# Fitting a nanobody to a helix-turn-helix regulator

An isoleucine on a helix of the target, a helix-turn-helix transcriptional regulator from Lachnospiraceae, offers a nonpolar side chain amid charged neighbors. The starting nanobody gathers aromatic rings around it.

Target sequence: MQQISYNSVEDITDDIRKQIGWRIQEKRIEKGITAVDLSTYLNITANQVSRIERGCAGIDIYKLIVICKILGVSADYILFGEMKEENITISKEQFEAINGLISMFGKEKL

Starting nanobody: DVQLQESGGGLVQAGGSLRLSCAASGSLLSKYIKGWWRQAPGKEREFVARIRKADDIRLADSVKGRFTISIDSAENTLALQMNRLKPEDTAVYYCFAVDYYDYWGQGTQVTVSS

Co-folded model of the target and the binder:
Amino acid sequence: MQQISYNSVEDITDDIRKQIGWRIQEKRIEKGITAVDLSTYLNITANQVSRIERGCAGIDIYKLIVICKILGVSADYILFGEMKEENITISKEQFEAINGLISMFGKEKL
Amino acid sequence: DVQLQESGGGLVQAGGSLRLSCAASGSLLSKYIKGWWRQAPGKEREFVARIRKADDIRLADSVKGRFTISIDSAENTLALQMNRLKPEDTAVYYCFAVDYYDYWGQGTQVTVSS
Repeated sequence: MQQISYNSVEDITDDIRKQIGWRIQEKRIEKGITAVDLSTYLNITANQVSRIERGCAGIDIYKLIVICKILGVSADYILFGEMKEENITISKEQFEAINGLISMFGKEKL
Repeated sequence: DVQLQESGGGLVQAGGSLRLSCAASGSLLSKYIKGWWRQAPGKEREFVARIRKADDIRLADSVKGRFTISIDSAENTLALQMNRLKPEDTAVYYCFAVDYYDYWGQGTQVTVSS
């Protein structure tokens, strides 16, 4: 269980809104989409897009779905951010064994 | 209302360098995100780089290791140093800044000849 150090539920909610808003803004900028463009897709004002991106307003599930489709990102990323990849270290013997299995199956339809 | 003006574009041979500059009529440090987009003829706008604070920089994968973004707070300018330029870097480059609204420059042409 991951421990979260917050003073209150309101602190957690504010932090979550800010993080979600920041990820939306980051991705739309990366996609070359203006706040006005996004506001058109969401059928809201550009001011409301600004408020969402700054964490001053929340989004409903419908807006989340549209945002994900338009920005080409998963809801998982928007809601929770990047998940760290685990590094996997294998021995030379394990690597050779894996290659052996791949060669045995590589001739068959995968 | 913030006015952004790009400069430093031009024609350069492949492998060369250019430094773009973006001057602002208001404080760039007060804007949350500052950066560069580019658009080649017949293509969609493409993200190039952005900076939020001096140490919070993101570059597009296509330009990592070749481009550097910086802010000169004393001069109130945003810079894009472009090294090892390729023909596919040919585009109009736009400076942008974001706070409550998005602000854009007029663009500066960069042309990389093979």

All structures and outcomes here come from computed models assessed at the interface, not from measurements. Residues are numbered sequentially along each chain, not by an antibody scheme.

The isoleucine is target I29, and the rings belong to binder W37, F47 and F96. Nearby, the binder's CDR2 arginines pair with target E26 and E30, while CDR3 reaches target R28, A35, S50 and R54. Each mutant carries swaps in the binder and is compared with the parent sequence, the best design so far.

## R58->I, Y100->V, D102->P

Binder R58 pairs with target E26 and E30. Y100 lies against target R54 and hydrogen-bonds through its backbone to S50, while D102 engages target R28 and the A35 backbone.

Predicted affinity falls. The mutant has no reliable pose, so its contacts are unknown, but losing salt bridges at both 58 and 102 is a plausible cause.

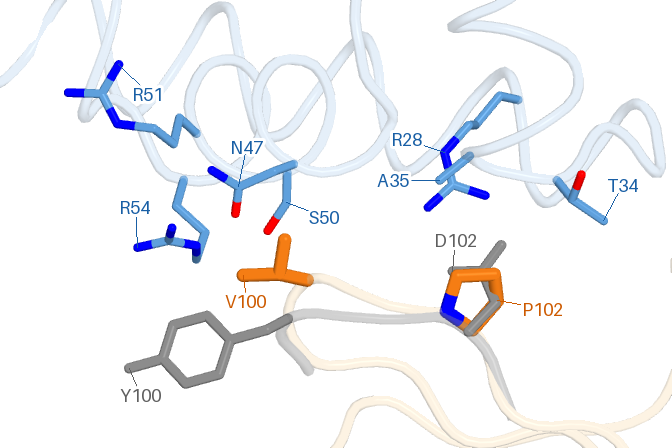
D102->P and Y100->V on the parent's pose near target R28, A35, S50 and R54, with old side chains gray, new ones orange and target residues blue. In every panel, a dashed line is a polar contact in that particular model; the text goes by what most predictions agree on, which may be fewer bonds.

## Y32->V, R50->N, R52->K

Binder Y32 and R52 rest against target W22, and R50 and R52 form salt bridges with target E26.

This mutant underperforms in silico and cannot be placed with confidence. Neutral asparagine cannot form a salt bridge, which may contribute.

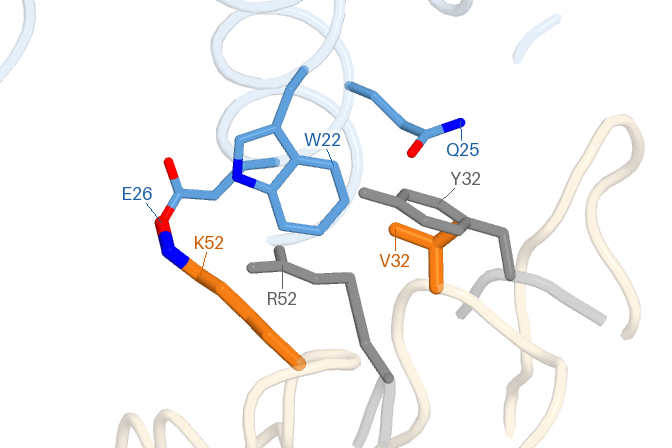
R52->K and Y32->V beside target W22, Q25 and E26.

## R52->L, R58->Y

Both CDR2 arginines pair with target E26; R52 also touches target W22, and R58 reaches E30.

The swaps are predicted to weaken binding. No dependable pose emerges, but removing positive charge opposite an acidic patch is probably costly.

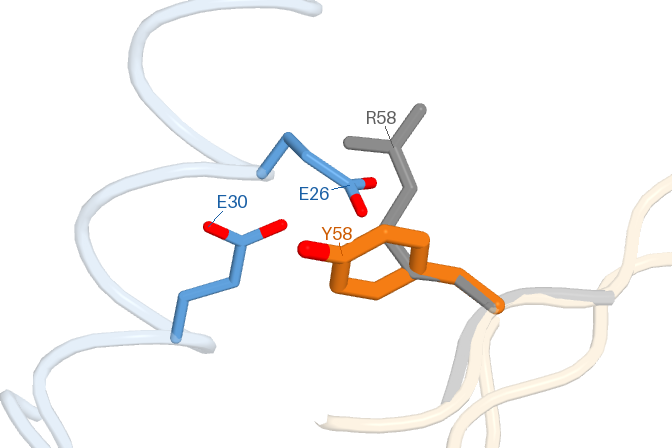
R58->Y overlaid on the parent's pose near target E26 and E30.

## F96->L, D102->E

In CDR3, F96 covers target I29, and D102 holds target R28 and the A35 backbone.

The pair is expected to hurt, and the binding geometry is uncertain. Glutamate preserves the charge, so suspicion leans toward the lost ring, though neither swap is tested alone.

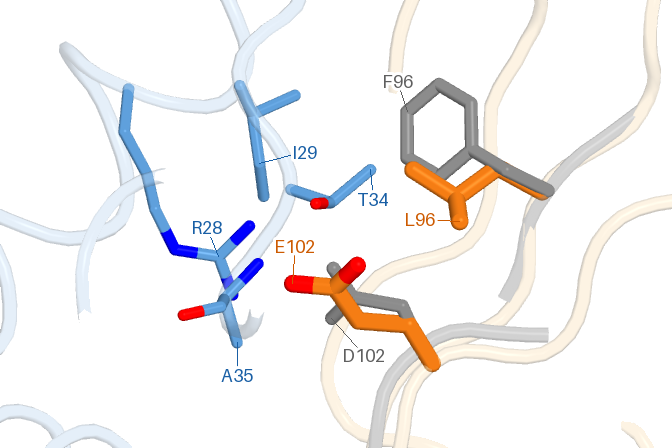
D102->E and F96->L on the parent's pose, with target R28, I29 and A35.

## R52->Y, D99->G, Y101->F

Binder R52 contacts target W22 and E26. In CDR3, D99 only grazes target S50, and Y101 has no consistent partner.

The combination is predicted to be damaging and yields no trustworthy pose. Tyrosine lacks arginine's charge, and glycine may loosen the loop.

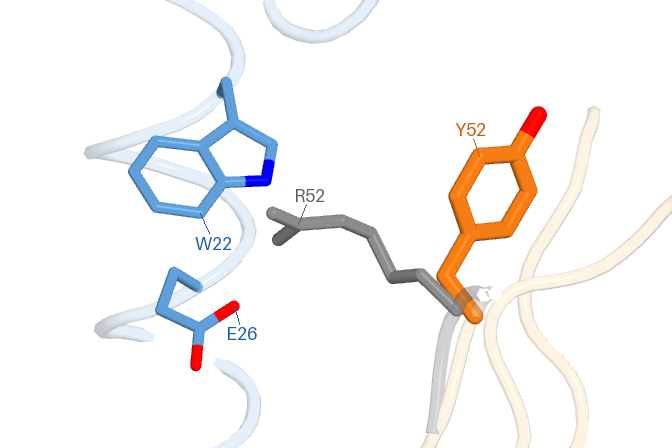
R52->Y superimposed on the parent's pose beside target W22 and E26.

## K31->L, I33->L

In the binder's CDR1, K31 makes no lasting contact, while I33 leans on target Q25.

Predicted affinity drops, with no clear placement for the mutant. The parent's contacts do not explain this result.

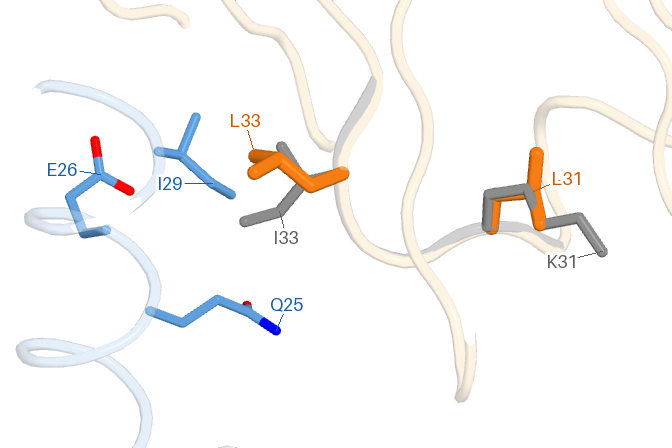
I33->L and K31->L on the parent's pose near target Q25, E26 and I29.

## I33->E, Y100->H, D102->A

Binder I33 meets target Q25, Y100 meets target S50 and R54, and D102 meets target R28 and A35.

These swaps are expected to hurt. The new contacts are unresolved, but alanine cannot pair with target R28, and a glutamate at 33 might be repelled by target E26.

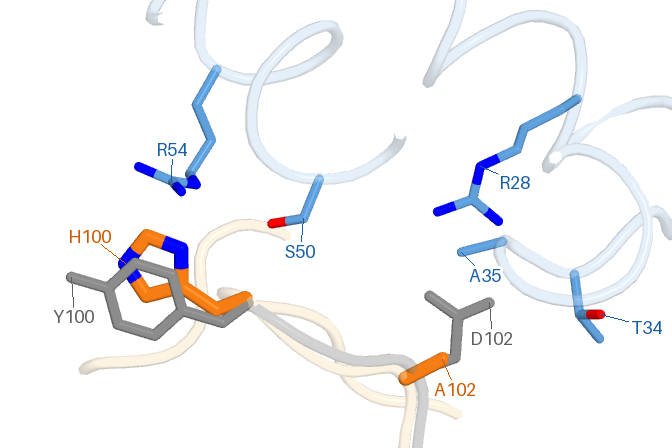
Y100->H and D102->A on the parent's pose, with target R28, A35, S50 and R54.

## R58->N, Y101->G

Binder R58 bridges target E26 and E30, whereas Y101 has no regular contact.

The mutant underperforms in silico and lacks a convincing pose. The cost could lie in the missing positive charge or in a more flexible CDR3.

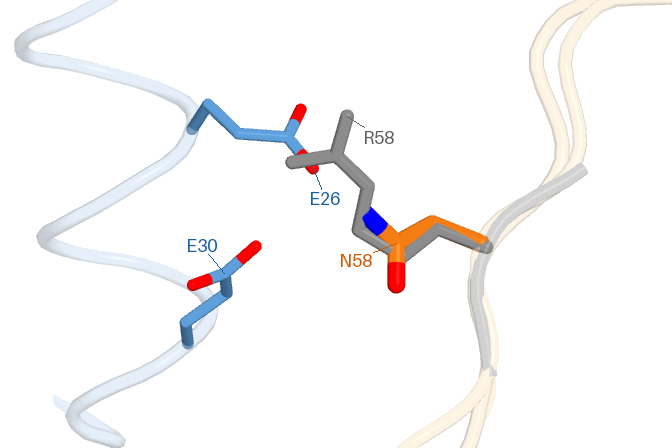
R58->N laid onto the parent's pose near target E26 and E30.

## I33->F, F96->W

Both swaps enlarge nonpolar side chains: binder I33 against target Q25, and F96 against target I29.

Together they are predicted to weaken binding. Larger rings may crowd the helix, although no reliable model shows this.

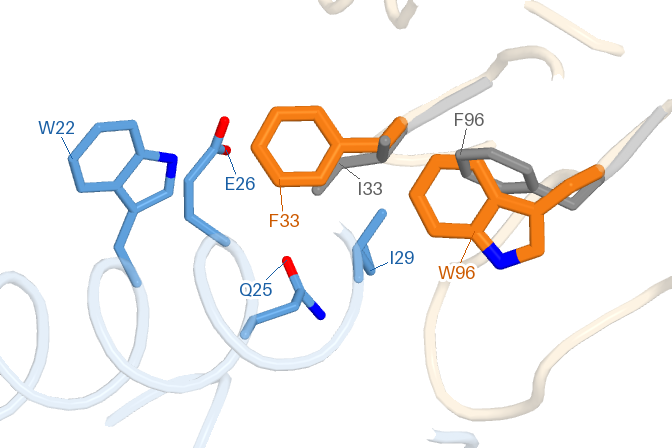
I33->F and F96->W on the parent's pose beside target W22, Q25, E26 and I29.

## I33->P, D102->E

Binder I33 touches target Q25, and D102 links target R28 with the A35 backbone.

Predicted affinity falls, and the pose is uncertain. Proline restricts the backbone and removes an amide hydrogen, so it may distort CDR1.

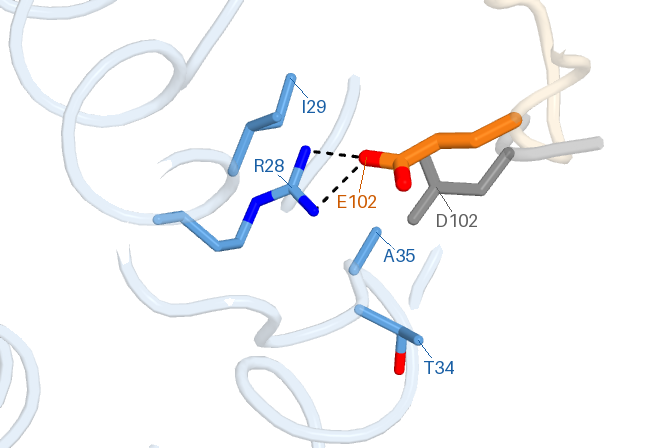
D102->E near target R28, I29, T34 and A35.

## I33->V, D102->W

This mutant shortens binder I33, which meets target Q25, and replaces the aspartate facing target R28 and A35.

The change is predicted to be damaging, with no well-defined complex. A bulky, neutral indole probably suits this polar spot less well than a carboxylate.

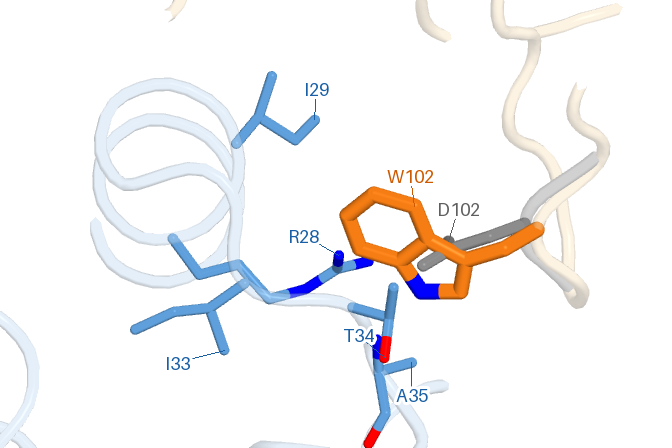
D102->W overlaid on the parent's pose near target R28, T34 and A35.

## F96->Y, Y101->M

Binder F96 sits on target I29, while Y101 has no stable partner.

The pair is expected to hurt. Burying tyrosine's hydroxyl beside an isoleucine could be unfavorable, but without a dependable pose this is conjecture.

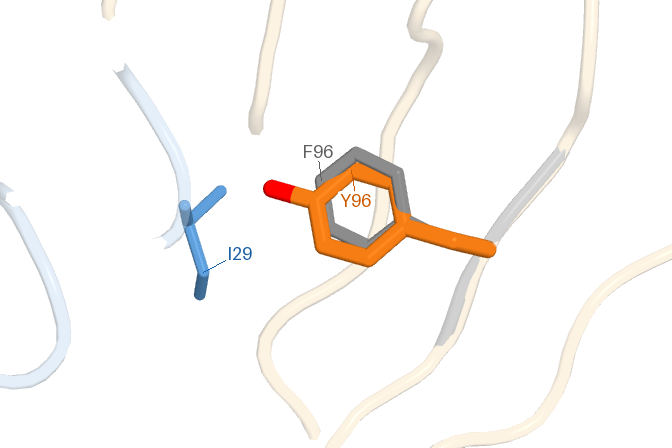
F96->Y on the parent's pose beside target I29.

## R50->I, D102->S

Binder R50 pairs with target E26, and D102 with target R28 and the A35 backbone.

The mutant underperforms in silico. Its placement is unclear, but neither replacement is charged, so both salt bridges are presumably lost.

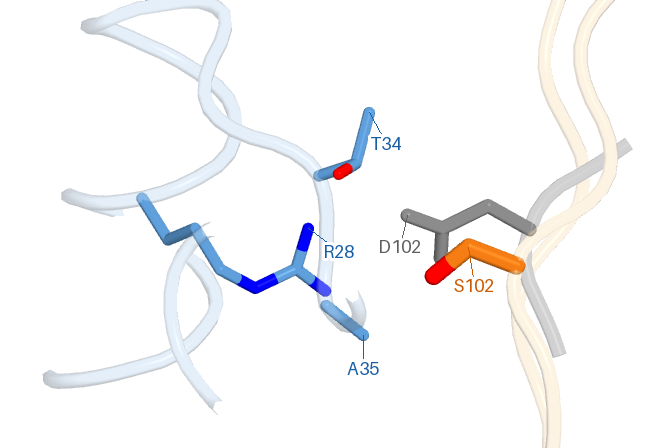
D102->S near target R28, T34 and A35.

## F96->W, Y100->V

Binder F96 presses on target I29; Y100 lies along target R54, its backbone bonded to target S50.

The swaps are predicted to weaken binding, and no credible pose results. Tryptophan may be too large and valine too short. The starting nanobody is still the parent sequence.

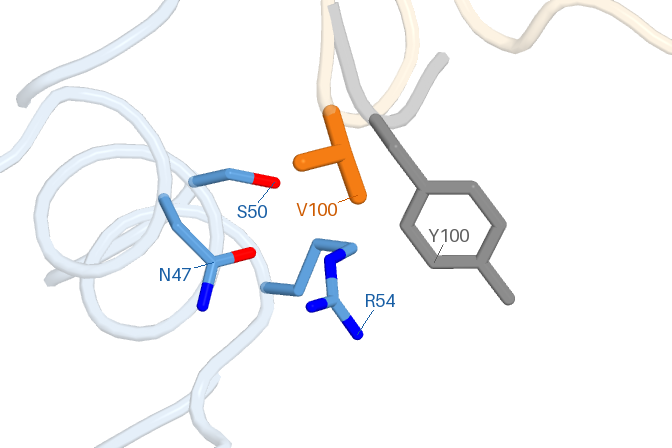
Y100->V on the parent's pose with target N47, S50 and R54.

## Y32->D, D102->E

In CDR1, Y32 rests on target W22. In CDR3, D102 engages target R28 and A35.

Predicted affinity rises, and this mutant becomes the parent sequence. D32 trades the W22 contact for a salt bridge with target R54, E102 keeps both of aspartate's interactions, and binder W37 gains contact with target T34. The new charge pair may contribute. D102->E also appears in the underperforming mutants with F96->L and I33->P, so the accompanying swap matters.

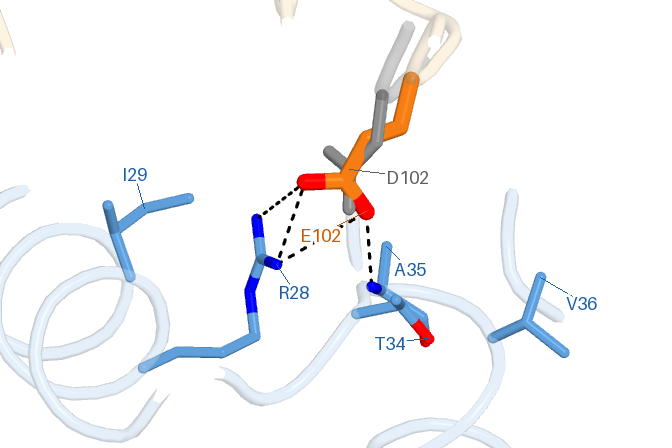
D102->E beside target R28, T34 and A35.

## R58->K, Y100->E

Binder R58 pairs with target E26 and E30, and Y100 contacts target S50 and R54.

The pair is predicted to be advantageous, and both swaps enter the parent sequence. K58 lies against target E30 and keeps that salt bridge, though it gives up E26 and approaches the like-charged target K27. E100 retains the backbone bond to S50 and the contact with R54. Its negative charge may complement that arginine, although no salt bridge is modelled.

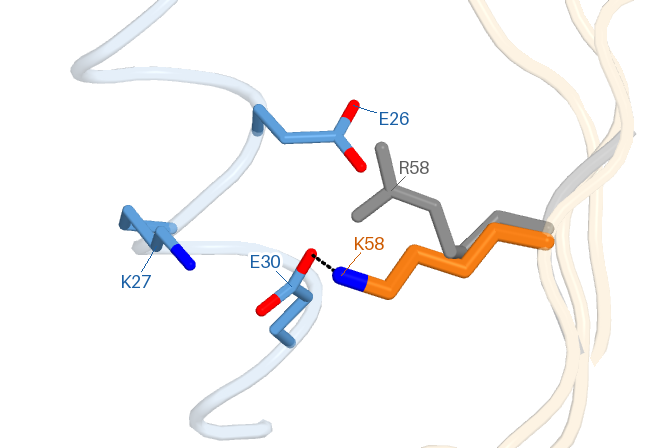
R58->K among target E26, K27 and E30.

## D32->H, I33->F

In the current parent's model, binder D32 only brushes target Q25 and R54, and binder I33 rests on target I29.

This mutant underperforms in silico. H32 touches target W22, F33 spreads over target Q25, E26 and I29, and binder V98 closes on Q25 and I29. However, binder R52 loses its hydrogen bond to Q25 and its salt bridge with E26. The extra packing apparently fails to repay those polar losses.

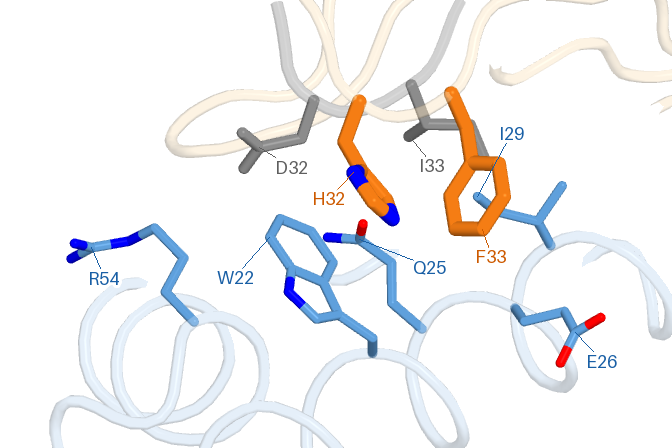
I33->F and D32->H with target W22, Q25, E26, I29 and R54.

## I33->L, V98->I, E102->D

Binder I33 contacts target I29, V98 in CDR3 skims target Q25 and I29, and E102 holds target R28 and A35.

Predicted affinity falls, so the parent sequence stands. L33 meets Q25 instead of I29, I98 settles against I29, and D102 keeps glutamate's partners. The shorter acid may reach them less comfortably, but the contacts give no clear explanation.

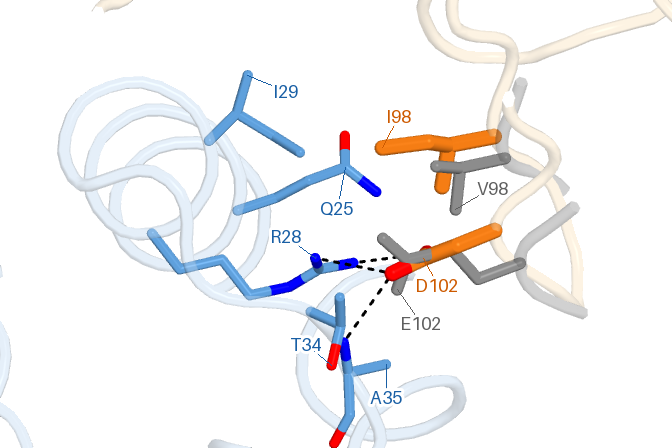
E102->D and V98->I near target Q25, R28, I29 and A35.

## K31->I, I33->L, V98->I

Binder K31 has no persistent contact, binder I33 sits on target I29, and V98 lightly touches target Q25 and I29.

The swaps are predicted to strengthen binding, and all are kept. L33 now spans target Q25 and I29, and I98 also meets I29, while I31 still has no steady partner. Fuller enclosure of I29 is a plausible benefit. Because the preceding mutant shares L33 and I98, the difference lies with I31, the retained E102, or both.

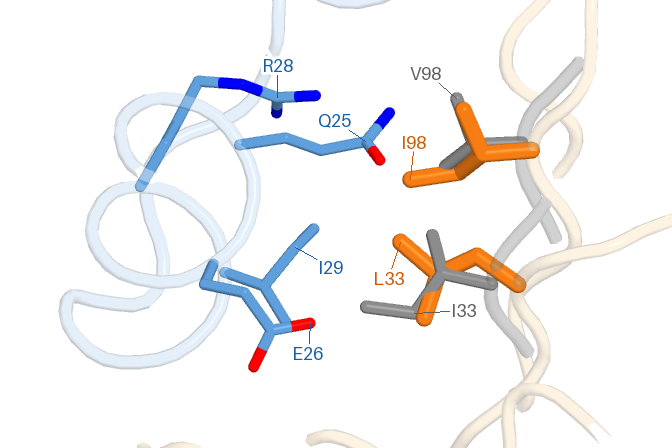
I33->L and V98->I beside target Q25, E26, R28 and I29.

## The resulting nanobody

The best design overall is this last mutant: DVQLQESGGGLVQAGGSLRLSCAASGSLLSIDLKGWWRQAPGKEREFVARIRKADDIKLADSVKGRFTISIDSAENTLALQMNRLKPEDTAVYYCFAIDEYEYWGQGTQVTVSS

It carries K31->I, Y32->D, I33->L, R58->K, V98->I, Y100->E and D102->E. It far outperforms the starting nanobody in silico, although its interface is predicted with only moderate confidence.

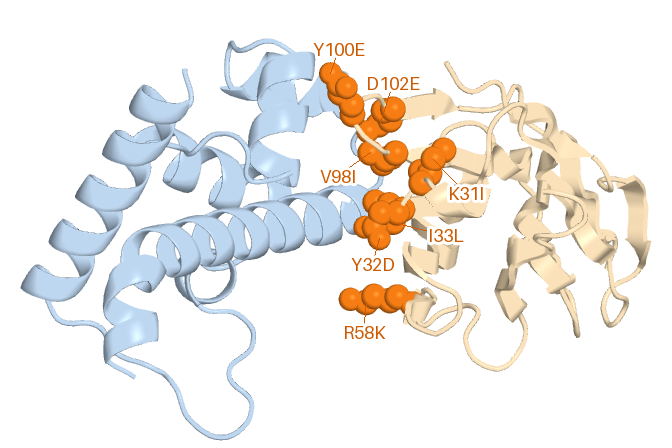
The final complex, with the target pale blue, the binder pale orange and side chains that differ from the start as orange spheres.

## What this target wants from a binder

The predictions favor a nonpolar enclosure for target I29, built from binder L33, W37, F47, F96 and I98. Framework residues support it: W37 hydrogen-bonds to the I29 backbone, R45 engages target G32 and D37, and W104 covers target T34. No mutant tests these framework positions.

Around that core, the models favor complementary charges: arginines at binder 50 and 52 for target E26, a positive residue at 58 for target E30, and an acid at 102 for target R28 and the A35 backbone. The best design uses glutamate there, and another at 100 against target R54.

The predictions argue against neutralizing 50, 52, 58 or 102, replacing F96 with leucine, tyrosine or tryptophan, and putting phenylalanine, proline or glutamate at 33. Since every mutant combines swaps, these preferences remain inferences about individual positions.